# Mutations in a minibinder designed against 3-oxoacyl-[acyl-carrier protein] reductase

The target was 3-oxoacyl-[acyl-carrier protein] reductase from Gracilibacillus boraciitolerans.

Target sequence: MTHRTLITGASGDIGKEIAMQFANQGHLLVLHYHHNRSAIDEIISKVPKEQILDIIQADLSVKEGLDQFLKLLPRQLDHFIFTSGFTYFGLFQDMTDQQMDNMLHLHLKAPPWKIVQHLIPDMLHQRIGKIVMITSIWG

Starting binder sequence: PLYINIYIAEKNGSTTRKTTFAVDEETGTPVDQVTEEILEESPDEVIKKEFASEDENVDILIIIN

Predicted complex (target, then binder):
């Protein structure tokens, strides 16, 4: 089964490493970036071009950028890796129930969750979906 | 049955919190939290073991960096 994988923030160090690993596993890739196209060009130079489904430039921190990004996404994605960064200040191990609720609320309104909501219907219909979100708590 | 599993882990941690919701297959919505458990698995182990499962589900891993 050939997987169709979205990687946001693919131009960052973590996103680039993940893109190369999934490409080596035979995944077809949708690569998102905001600023650094040259890092995307580096990935493309090392991956068979038939494995690159699309390259999408978007600013996911603003509504218009997110809306345009969602319109451009191909259907039937079954893997989503979010690496574009979202920071919550605090220590995770010291969180109260209220702080945990606040963190979940922020994630539910944040751009990666809007992308997840967009992808979920296809994943449920396909009966498979794998989503990884890499975020930060700074404290 | 179709499930949504949410895993929350620290990048360098050795444990992962797993919360499972059952999905209403007609509407595609979570109906109730079924289980919550602590796995003795790092995020890398979750990807290798739980994400490689052939079970029909949607898996979401949140890694706190």

All structures and outcomes were computed, and none was measured by experiment.

## Trial 1: E10Y

E10, in the binder's first strand, had no persistent contact with the target. For E10Y, the prediction was that binding held. The tyrosine found no steady partner either, which probably explained the indifference. The starting design remained the parent sequence, the best so far and the basis for the next trial.

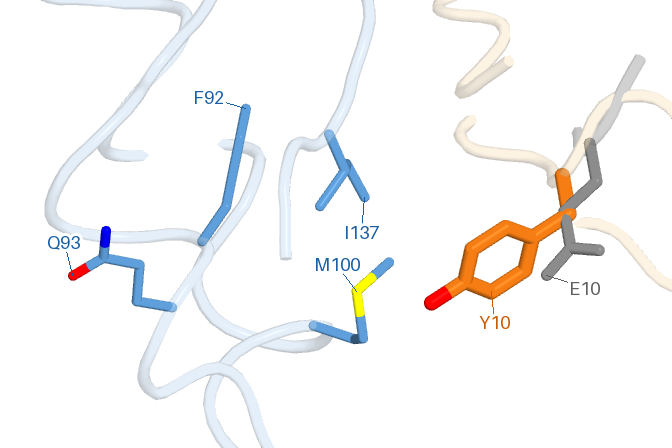
E10Y with target F92, Q93, M100 and I137, showing the old side chain in gray, the new in orange and target residues in blue. In every panel, a dashed line is a polar contact in that particular model; the text goes by what most predictions agree on, which may be fewer bonds.

## Trial 2: I63Y

In the binder's fifth strand, I63 lay against target V132 and I134 and made backbone hydrogen bonds with M133 and T135. I63Y appeared detrimental to predicted binding and was dropped. Tyrosine kept the backbone bonds but lost the side-chain packing, suggesting that its ring fitted this nonpolar surface poorly.

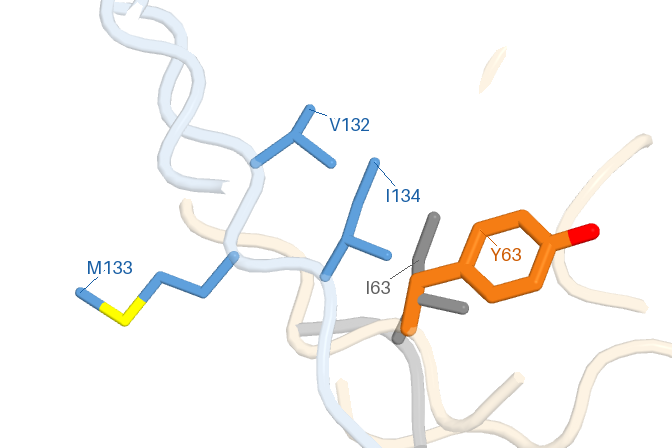
I63Y with target V132, M133 and I134.

## Trial 3: E25G

Binder loop residue E25 formed a salt bridge with target R127. There was reason to expect that E25G made binding neither stronger nor weaker, and the parent sequence stood. Glycine only grazed target L124. The bridge seemed dispensable, perhaps because binder E56 also paired with that arginine.

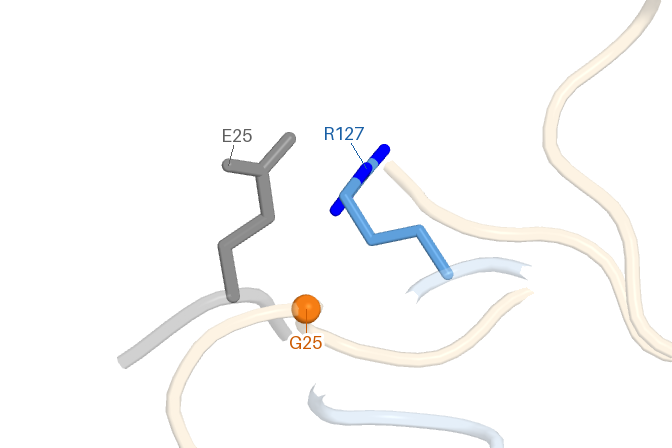
E25G with target R127.

## Trial 4: N65W

The binder's terminal N65 shared a backbone hydrogen bond with target T135. In the presence of N65W, modelled binding appeared unaffected, and the mutation was not kept. Tryptophan preserved the bond and reached target I14 and I134, but this added packing brought no evident benefit.

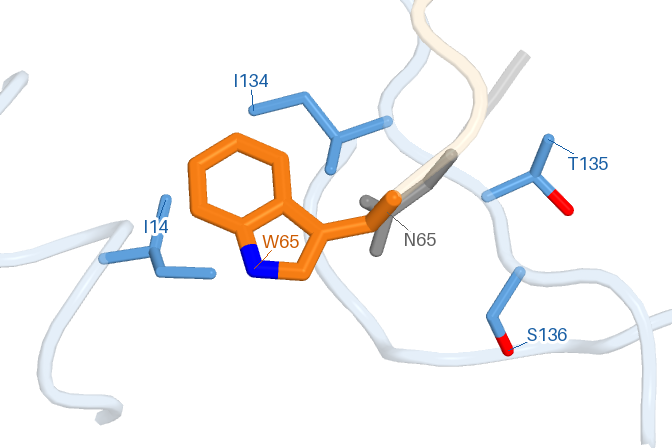
N65W with target I14, I134, T135 and S136.

## Trial 5: L61F/I63V

Both fifth-strand residues touched target V132, and binder I63 also met target I134. After L61F/I63V, predicted affinity was about the same, so neither mutation was retained. The backbone bonds survived and F61 still touched target V132, but V63 lost its packing. Binder F51 gained contacts with target F22 and H79, so gains and losses may have cancelled.

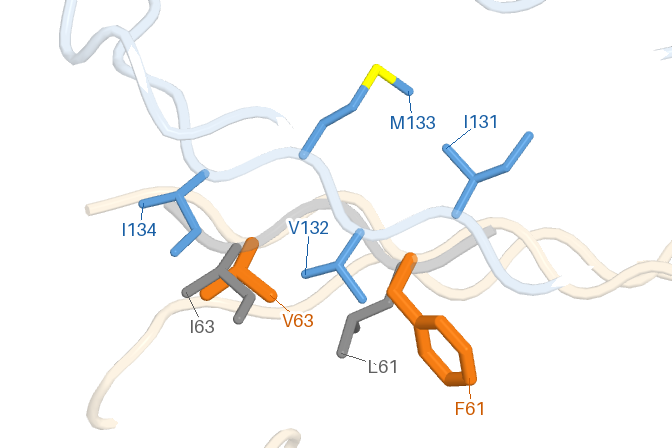
L61F/I63V with target I131, V132, M133 and I134.

## Trial 6: G28L

G28, in the binder's third strand, only brushed target L124. The computed consequence of G28L was improved binding, and this variant became the parent sequence. Leucine rested against target helix residues L124 and H125, while binder P30 gained contact with target L104. The nonpolar side chain probably covered surface that glycine had left open.

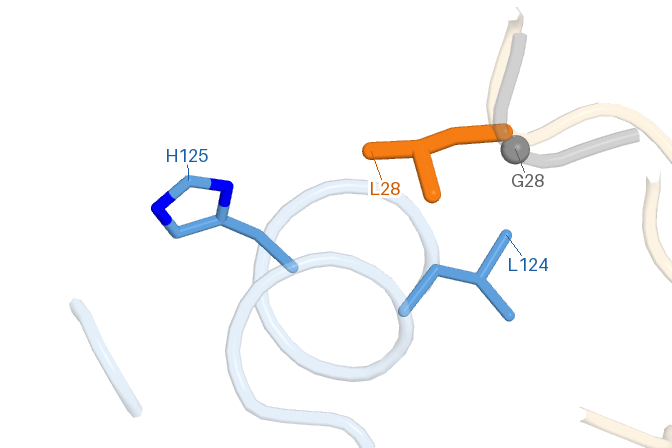
G28L with target L124 and H125.

## Trial 7: I47F

I47, in the binder's helix, made no lasting target contact. I47F appeared inconsequential for predicted binding and was set aside. The ring reached target V132, but binder I8 and P30 lost their respective contacts with target M95 and L104, possibly offsetting the gain.

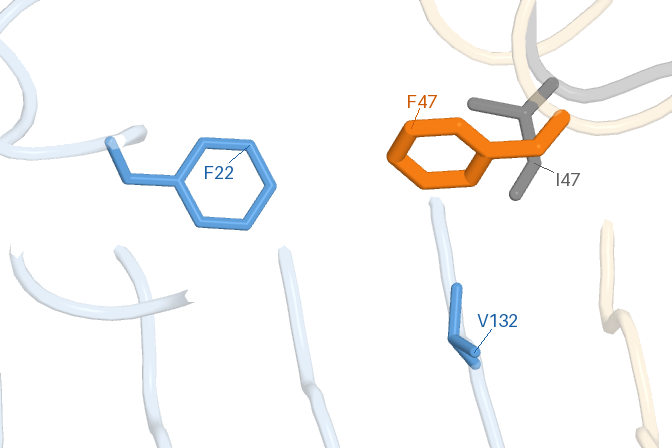
I47F with target F22 and V132.

## Trial 8: I64Y

In the parent sequence, fifth-strand I64 touched target F92. The calculations gave reason to expect stronger binding with I64Y, which was carried forward. Tyrosine contacted target F92, Q93 and I137, and binder I62 also met F92, although binder N65 lost its backbone bond. The broad ring with its polar tip plausibly suited a loop offering both aromatic and polar groups.

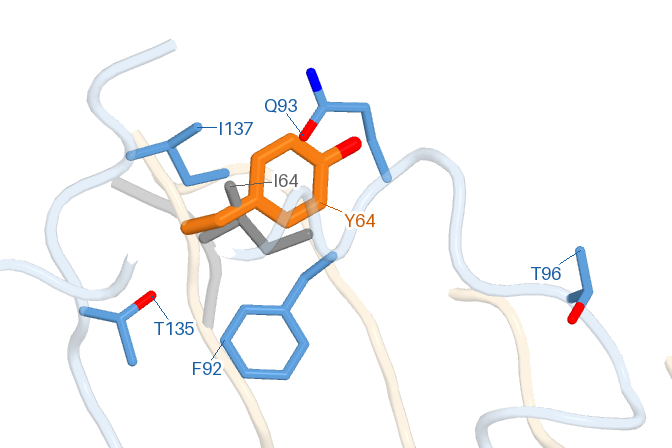
I64Y with target F92, Q93, T96, T135 and I137.

## Trial 9: I4M

I4, in the binder's first strand, spanned target helix residues L104 and L124. With I4M present, modelled binding appeared greatly diminished, and isoleucine stayed. Methionine touched only target L104, and binder I8, T19 and L28 lost contacts, despite some gains elsewhere. A rigid, branched side chain probably braced the two leucines better than a flexible one.

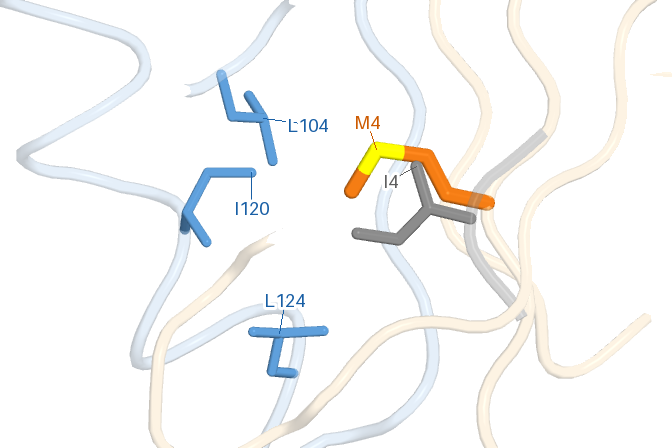
I4M with target L104, I120 and L124.

## Trial 10: I63V

Binder I63 now engaged target M133 and T135 through backbone hydrogen bonds. After I63V alone, predicted affinity was lower, and the parent sequence was unchanged. Valine kept the strand pairing, but binder I8, R17 and T19 lost contacts with target F92, M95 and M100, respectively. Local contacts did not readily explain this result. Valine's earlier tolerance may have depended on L61F or on the different parent sequence.

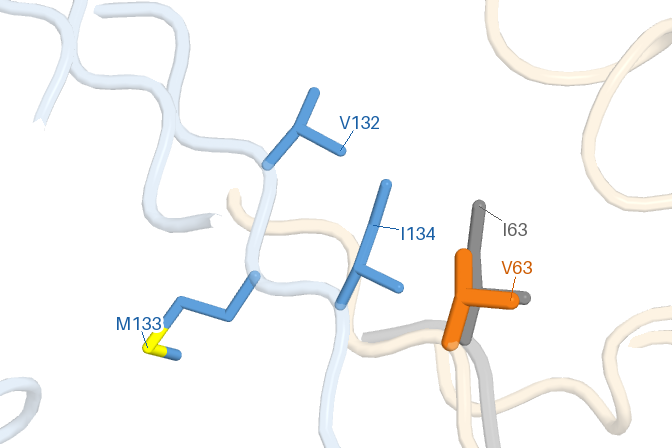
I63V with target V132, M133 and I134.

## Trial 11: T15K/E50I

Binder loop residue T15 had no stable target contact, and helix residue E50 scarcely reached target K130. For T15K/E50I, binding was predicted to improve, and both mutations entered the parent sequence.

K15 remained without a steady partner, while the I50 backbone hydrogen-bonded to target K130. Binder F51 gained target F22 and H79, and binder P30 gained target H125's fellow histidine, H105, although binder L28 left target L124. The binder's helix may have settled more favorably, but neither mutation could be credited separately.

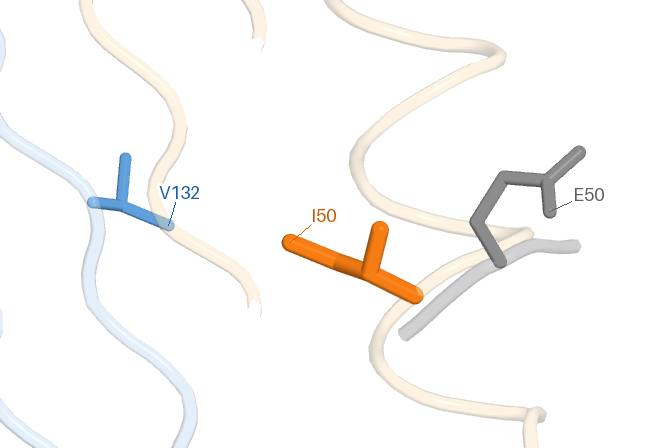
E50I with target V132.

## Trial 12: I60F

I60, in the binder's fifth strand, leaned on target I131. I60F appeared detrimental in the binding prediction and was rejected. Phenylalanine touched target M103, W113, V116, I131 and M133, yet binder I62 and I63 lost their packing against target M133 and I134, respectively. The bulky ring may have gained its contacts by displacing its neighbors.

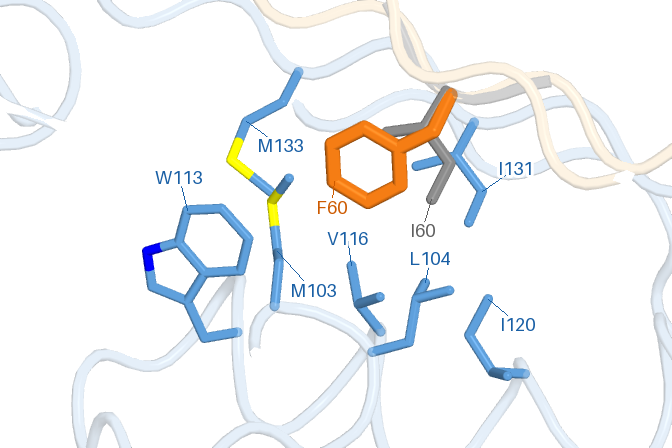
I60F with target M103, W113, V116, I131 and M133, among others.

## Trial 13: P30I

P30, in the binder's third strand, sat against target L104 and H105. There was reason to expect weaker binding from P30I, so proline was retained. Isoleucine kept target L104 but exchanged H105 for D101, and binder I6, I8 and R17 lost contacts. Proline's compact ring may have fitted this helix better than a nonpolar branch placed beside an acid.

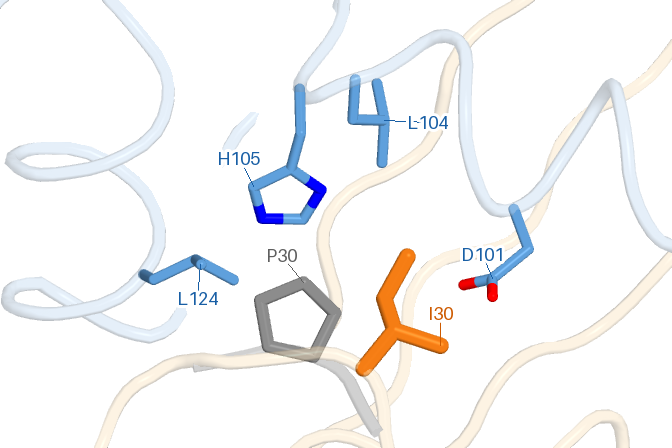
P30I with target D101, L104, H105 and L124.

## Trial 14: L28I

Binder L28 touched target H125 in the parent sequence. In the presence of L28I, computed binding appeared sharply diminished, and leucine stayed. Isoleucine met target L124 instead, while binder I4 lost target L104 and binder I6 lost target M100 and M103. Since the two side chains are isomers, branching next to the backbone probably disturbed the wider fit.

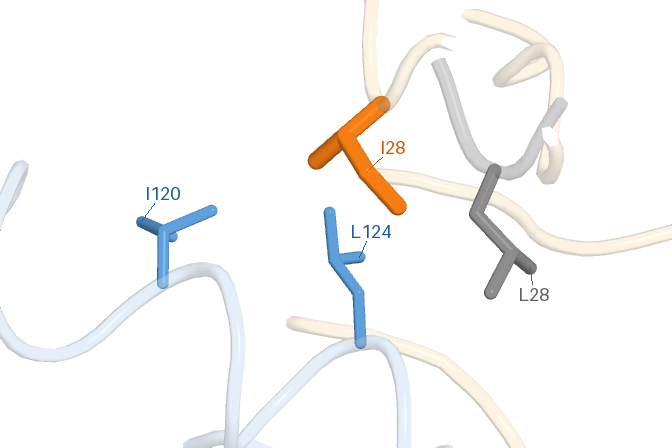
L28I with target I120 and L124, the old binder superimposed on the new pose.

## Trial 15: E56W/I60M

Binder loop residue E56 lay against target R127 and formed a salt bridge with it, while binder I60 touched target I131. After E56W/I60M, predicted affinity was far lower, and the pair was discarded.

The binder shifted on the target. W56 met target M123, L124, I128 and G129, M60 met target H107 and M133, and binder L2 and I4 lost contacts. The missing salt bridge, the tryptophan's bulk or the methionine's shape could each have contributed.

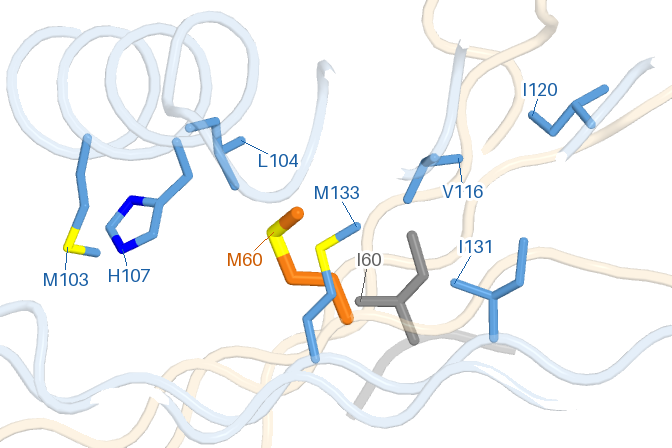
I60M with target residues including H107, I131 and M133.

## Trial 16: Y64I

Binder Y64 rested on target F92 and Q93, and Y64I restored the starting residue. The predicted consequence was that binding worsened, so tyrosine remained. Isoleucine touched target F92 and I137 but not Q93, and binder I8 and R17 lost target M95. This supported the inference that tyrosine helped seat the binder against that loop.

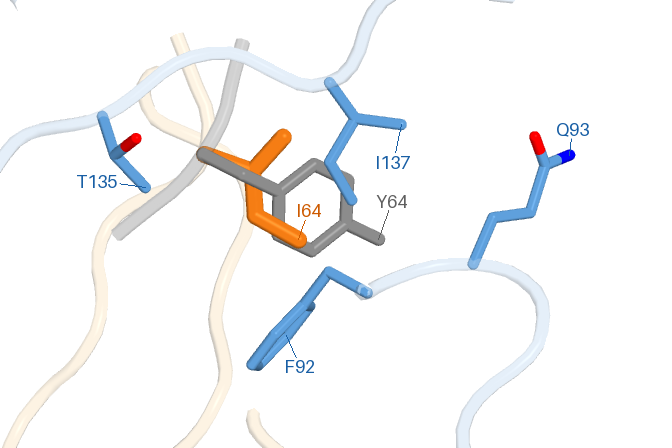
Y64I with target F92, Q93, T135 and I137.

## The resulting design: T15K/G28L/E50I/I64Y

The best design overall came from trial 11. It was predicted to bind far better than the start, and its interface was modelled with confidence.

Final binder sequence: PLYINIYIAEKNGSKTRKTTFAVDEETLTPVDQVTEEILEESPDEVIKKIFASEDENVDILIIYN

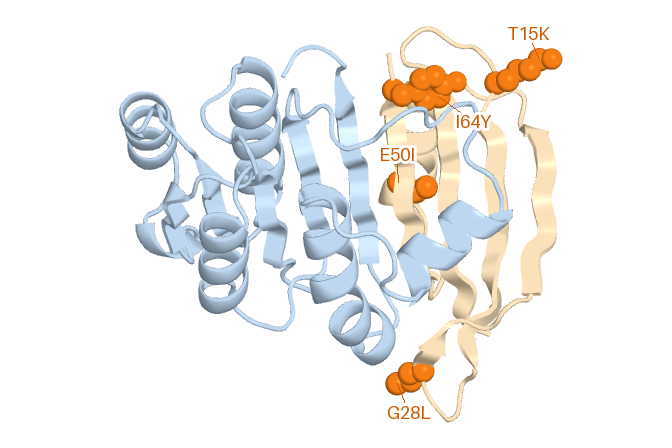
The final complex, with the target in pale blue, the binder in pale orange and the side chains that differ from the start as orange spheres.

## What the target wanted from a binder

The favored models paired binder residues 57 to 63, backbone to backbone, with target residues 127 to 135. Binder D59 formed a salt bridge with target K130, and binder F51 covered target F22, H79 and V132. Binder I4, I6, F21 and V23 supplied nonpolar packing against the target's helices.

The predictions favored leucine at binder position 28, beside target L124 and H125, and tyrosine at 64, against target F92 and Q93. They also favored binder K15 and I50, tested only together, along with keeping proline at 30 and isoleucine at 4, 60 and 63.

They disfavored the aromatic replacements tried at binder positions 60 and 63, and most strongly I4M, L28I and the pair E56W/I60M. Added rings at 10, 47 and 65 made little difference, as did removing the salt bridge at 25. Overall, the predictions favored side chains whose shape preserved the surrounding packing over those that merely touched more of the target.